# Fitting a minibinder to a strand and its flanking helices on SixA

How do you hold on to a surface where arginines, hydrophobic side chains and exposed backbone lie side by side? Covering the hydrophobic parts is favorable, but each polar group that loses its water needs a new partner. That is our problem on the phosphohistidine phosphatase SixA from a Chloroflexota bacterium.

Here is the target sequence: MRSREVRVMQIYIIRHGKALDHHDPRATSDAMRWLVDEGRDEVTTMATLLARLGVRPDLVLSSPLVRARETAEIIADALGVAVGVTLSDQLAPDGSPAGVLDEILSHGRPRHVVIAGHMPGVSQFGGYLIHHDPDAGFGFQTGAVARIELPDDALLPGTGRLRWMIPPSVATRLLTE

And here is our starting minibinder, 70 residues long: MTEEEKELLREFFKSEGIDAENPDLDDLNINFVSPDEIHINGKVIDMKELKEKHPKVYEILMKLIEEYMQ

Nothing here is measured in a lab: every structure and every outcome comes from computation.

The site comprises a target strand from R161 to I166, neighboring R147, and helical residues including L53, V170 and R173. At the start, the binder's F32 and P35 rest against target V170, while its third helix sets M69 against target L53 and W164. We compare each mutant with the baseline, the best design so far.

## The loop leading into the binder's strand

In our computational screen, N29V is predicted to weaken binding. The binder's loop residue N29 has no stable contact with the target, and with valine the complex cannot be modelled reliably. The contacts offer no explanation, and we keep the starting design.

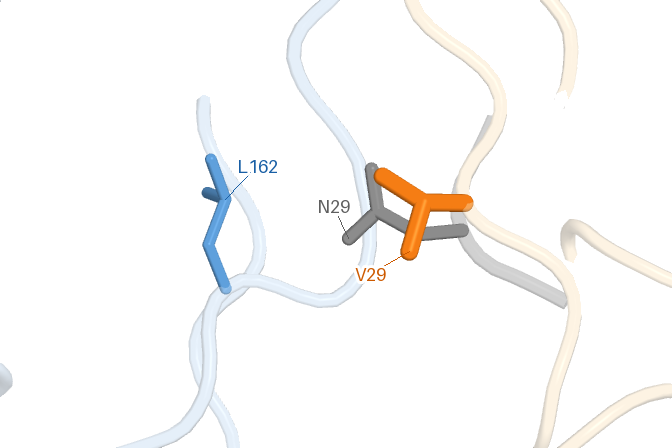
Binder mutation N29V beside target L162, with the old side chain in gray, the new one in orange and the target in blue. Only one of the repeated predictions is pictured each time, with dashes for its possible hydrogen bonds; the discussion ignores those that don't recur across predictions.

Following N29T, predicted binding is enhanced. Threonine lies against target L162 and hydrogen-bonds to its backbone. Nearby, the backbone of binder L28 now bonds to target R161, and binder I30 pairs backbone to backbone with target R163 and M165. Meanwhile, binder K51, Y58 and M62 let go of target E177.

Threonine is shaped much like valine, so its hydroxyl probably makes the difference, perhaps by aligning the two strands. N29T enters the baseline.

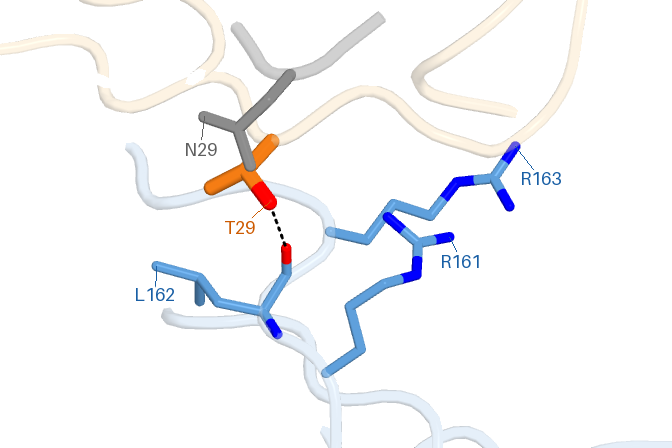
N29T with target R161, L162 and R163.

## The end of the third helix

Swapping in M69T is expected to leave a much weaker binder. M69 nestles against target L53, W164 and L174, and its backbone bonds to R147 and W164. With threonine, no dependable placement emerges. It is plausibly too small and polar for this hydrophobic patch.

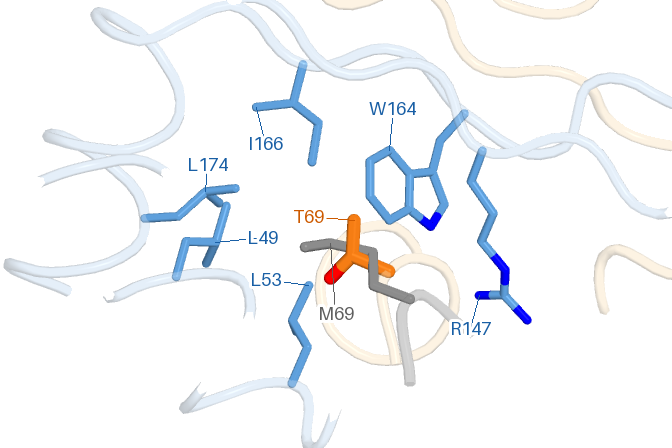
M69T among target L49, L53, R147, W164, I166 and L174.

The sequence containing D26Q+F32Y+E66D+M69F is predicted to bind far more loosely. In the baseline, binder D26 has no lasting contact, F32 lies on target M165, I166 and V170, and E66 forms a salt bridge with target R52. The mutant's position on the target is uncertain. An added hydroxyl at 32, a shorter acid at 66 or a rigid ring at 69 could each hurt, but we cannot separate the mutations.

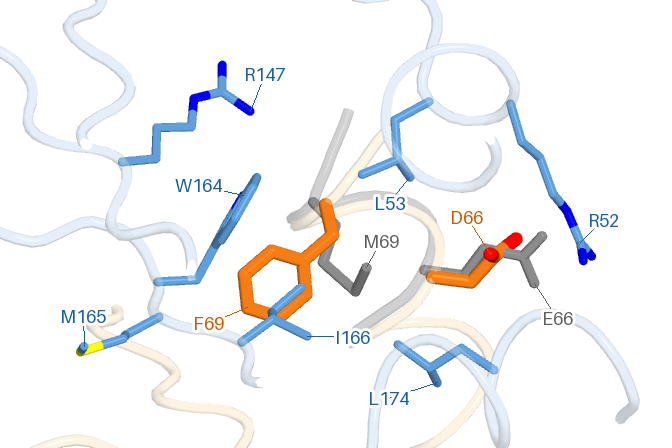
M69F and E66D laid onto the earlier design's pose, with target R52, L53, R147, W164, M165, I166 and L174.

Our screen predicts that Q70W weakens binding greatly. The binder's terminal glutamine leans on target L53 and bonds to R147 through its backbone. Tryptophan may be too bulky there, though we have no trustworthy complex in which to check. The baseline still carries only N29T.

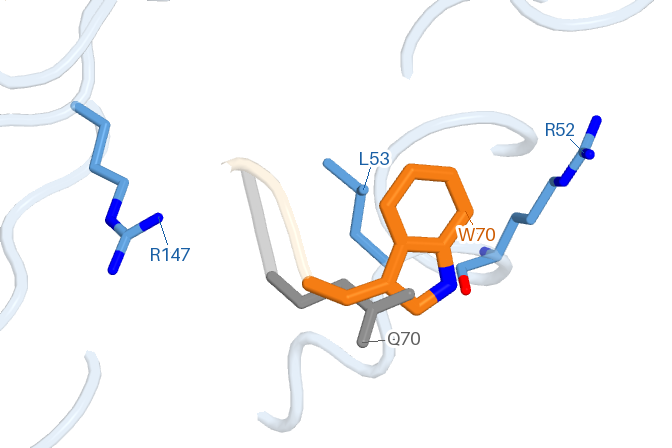
Q70W near target R52, L53 and R147.

## The strand and the loop beyond it

Following I30Q, computed binding is reduced. Binder I30 pairs with target R163 and M165 through its backbone, which glutamine could also offer, yet the mutant finds no convincing placement. Perhaps a hydrophobic side chain helps hold the strand in position.

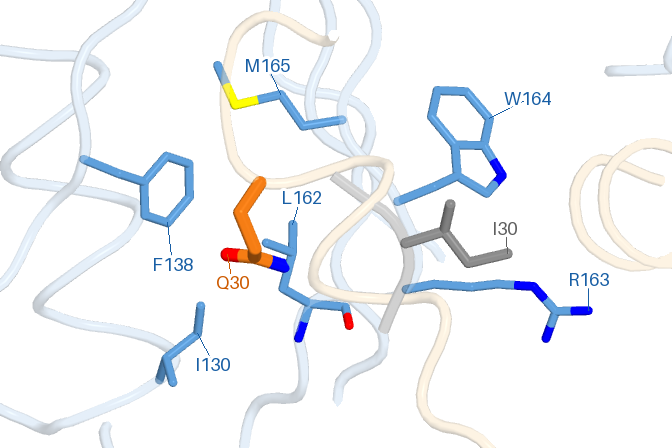
I30Q laid onto the earlier design's pose, with target I130, F138 and L162 through M165.

Swapping in P35Q also gives a weaker binder in the prediction. This loop proline sits against target S169, V170 and R173, with a backbone bond to R173. Glutamine leaves the binding mode unresolved, possibly because proline's ring both shapes the turn and supplies a compact nonpolar surface. We keep proline.

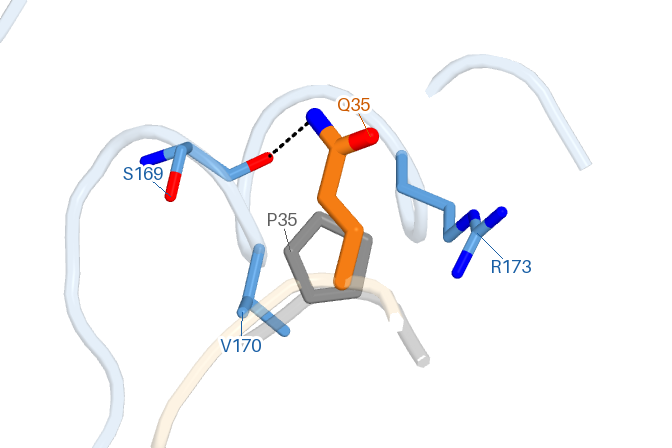
P35Q beside target S169, V170 and R173.

## Around target L53 and W164

The sequence containing M69I is predicted to bind far more tightly. Isoleucine retains methionine's packing against target L53 and W164 and the backbone bond to W164, but loses the L174 and R147 contacts in this model. Elsewhere, the backbone of binder V33 gains a bond to target Q141. Binder D36 and E66 lose their salt bridges, and Q70 comes away from target L53.

These shifts hardly explain so large a gain. Isoleucine is hydrophobic, unlike threonine, and less flexible than methionine, so it may settle into the patch at lower cost. M69I joins N29T in the baseline.

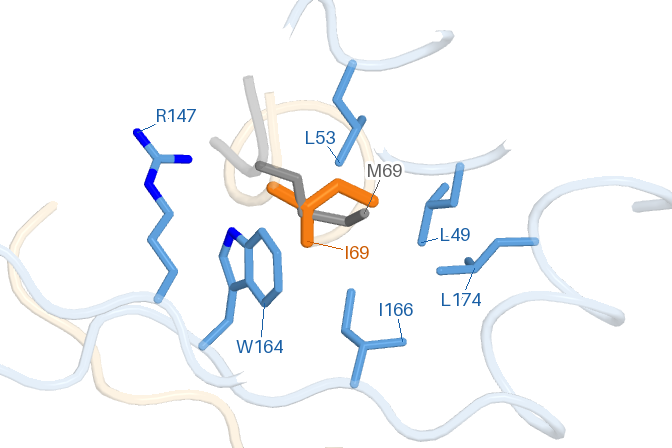
M69I among target L49, L53, R147, W164, I166 and L174.

In the screen, D27E+S34W+E66H+Q70L is predicted to weaken binding sharply. Beforehand, binder D27 grazes target R161, S34 grazes target V170, E66 has no regular partner, and the Q70 backbone bonds to target R147. Afterward, the binder cannot be placed with any certainty. Crowding by tryptophan is one possibility, but any of the four could contribute.

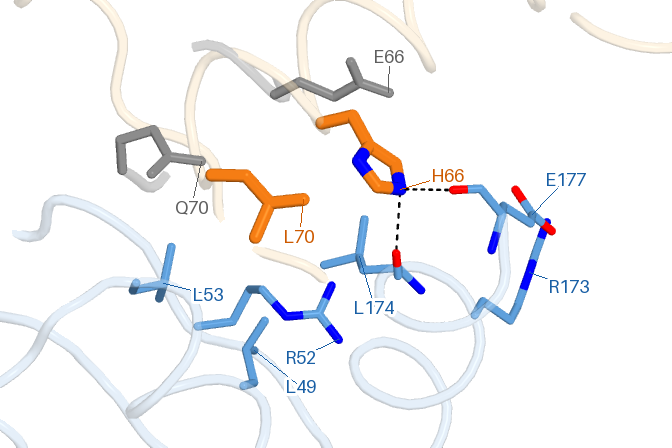
Q70L and E66H with target L49, R52, L53, R173, L174 and E177.

## Along the paired strands

Following I30V, modelled binding is greatly reduced. Valine keeps the same backbone bonds to target R163 and M165, so the contacts do not account for the drop. It is one carbon smaller than isoleucine, and may leave the packing around the strand incomplete.

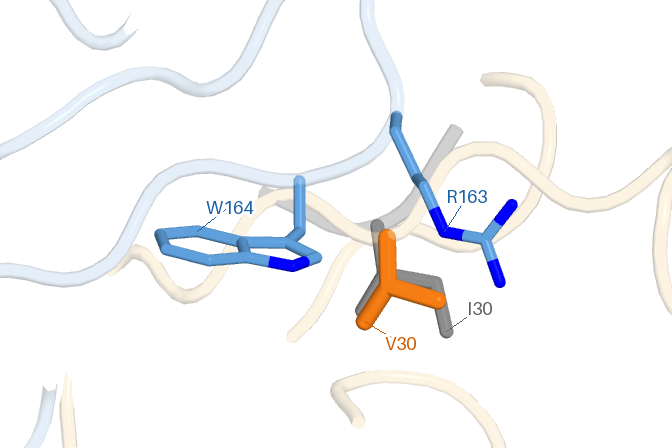
I30V next to target R163 and W164.

With D27W+T29I+I30D+P35Y swapped in, we expect a far weaker binder. The mutations replace the binder's light contact with target R161, its hydroxyl at target L162, its hydrophobic strand residue and its proline against target V170. No credible complex results. Each change could be costly, and none is tested alone.

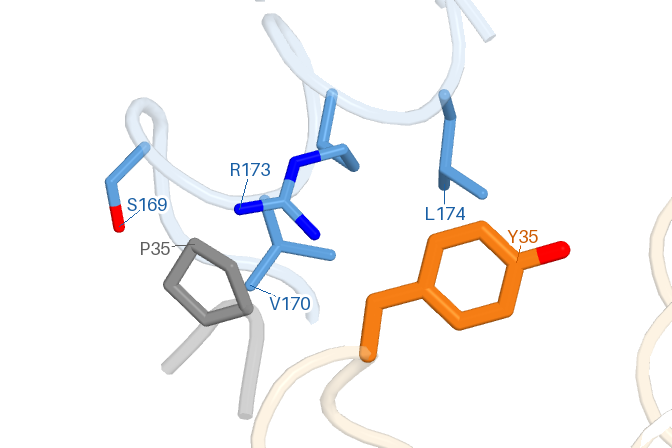
P35Y laid onto the earlier design's pose, with target S169, V170, R173 and L174.

The sequence containing T29A is computed to bind much more loosely. Alanine still touches target L162, but its side chain cannot hydrogen-bond to that backbone. Binder F32 also loses its packing against target M165, P35 its contact with target S169, and Y68 its bond to target R161. Like valine at this position, alanine points to the value of the hydroxyl, and T29 stays.

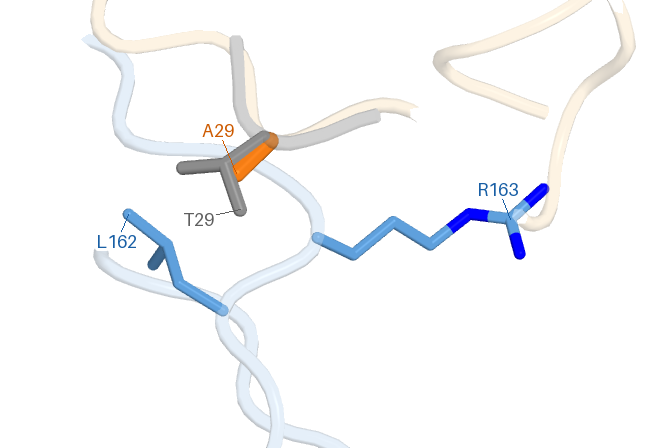
T29A beside target L162 and R163.

## The rim of the interface

Our screen predicts that D26S+N31V+S34N+E66L strengthens binding greatly. On the binder, S26 skims target R161 as aspartate did. V31 adds a light touch on target L162 to that on M165, and N34 brushes target S169 as well as V170. L66 rests against target E177, where glutamate had no stable contact, while binder F32 stops packing against target M165.

Removing an acid near E177 may relieve repulsion, and valine generally suits a strand better than asparagine. Still, the credit belongs to the set, and all four enter the baseline.

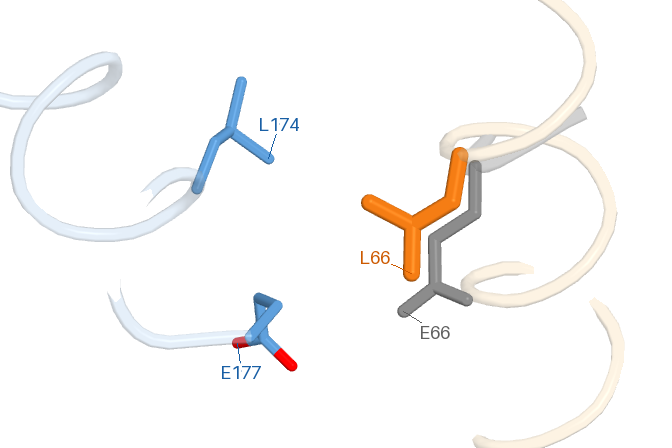
E66L with target L174 and E177.

Following L28Y, predicted binding is reduced. This loop position keeps its backbone bond to target R161. Binder D36 regains its salt bridge with target R173 and Y68 bonds to the backbone of target R163, but L66 leaves target E177. The new polar contacts apparently fail to offset the cost, whose source is unclear, so we keep leucine.

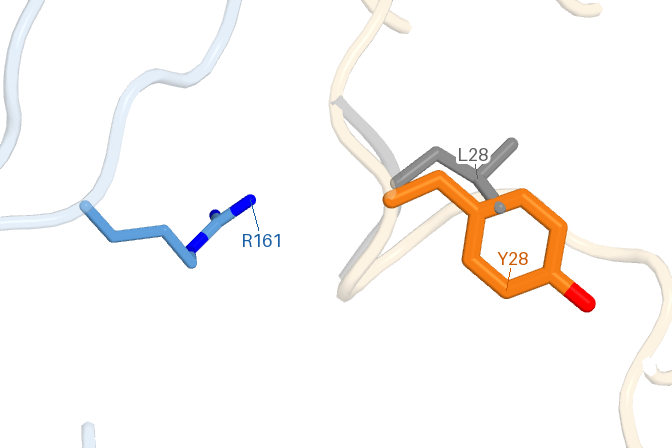
L28Y beside target R161.

## Opposite target R163

Swapping in I30M is expected to leave an about equally good binder. The backbone pairing with target R163 and M165 persists. Since glutamine and valine fare worse, as does the set containing aspartate, this position seems to need a hydrophobic side chain of sufficient size. The baseline retains isoleucine.

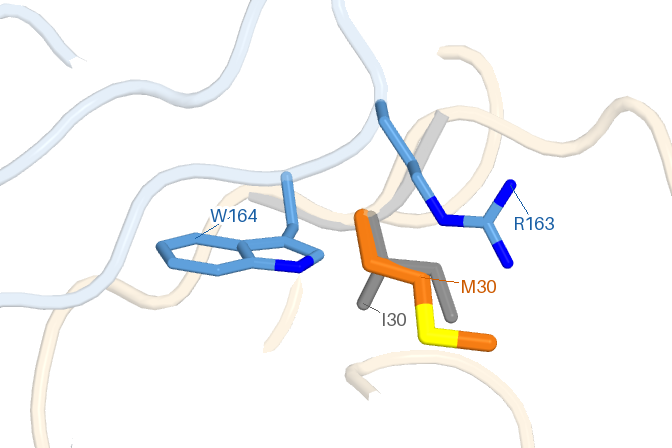
I30M next to target R163 and W164.

## The whole interface

The best design carries D26S+T-for-N at 29 (N29T), together with N31V+S34N+E66L+M69I. It is predicted to bind far better than the start, and its interface is modelled with confidence.

Here is its sequence: MTEEEKELLREFFKSEGIDAENPDLSDLTIVFVNPDEIHINGKVIDMKELKEKHPKVYEILMKLILEYIQ

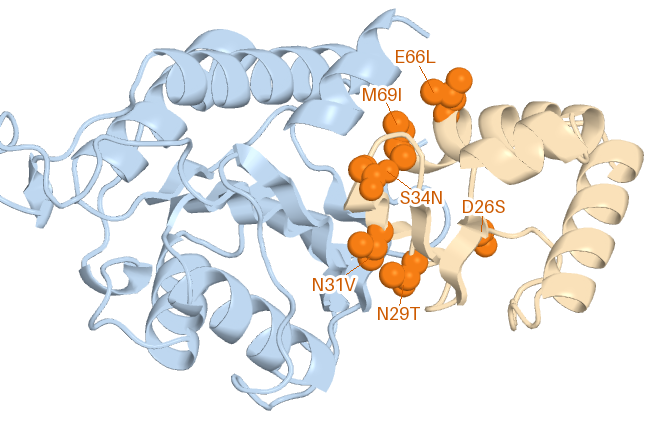
The whole final complex, with the target in pale blue, the binder in pale orange and side chains that differ from the start as orange spheres.

So what does this target want? The predictions favor a binder strand that pairs with target R163 and M165 through the backbones of I30 and F32, flanked by backbone bonds from L28 to target R161 and from V33 to target Q141. They favor threonine at 29, whose hydroxyl reaches the backbone of target L162, and isoleucine or methionine at 30. Binder F32 and P35 supply nonpolar rings against target V170.

On the binder's third helix, they favor isoleucine at 69, which in the final model meets target L53, W164 and I166. Beside it, Y68 engages target R161 and R163, and the Q70 backbone holds target R147. Leucine at 66 is favored as part of a set with S26, V31 and N34.

The predictions argue against losing the hydroxyl at 29, a smaller or polar residue at 30, glutamine at 35, threonine at 69, and large aromatics at 28 or 70. The starting salt bridges appear dispensable, since the best predicted interface rests on hydrogen bonds and well-fitted hydrophobic side chains.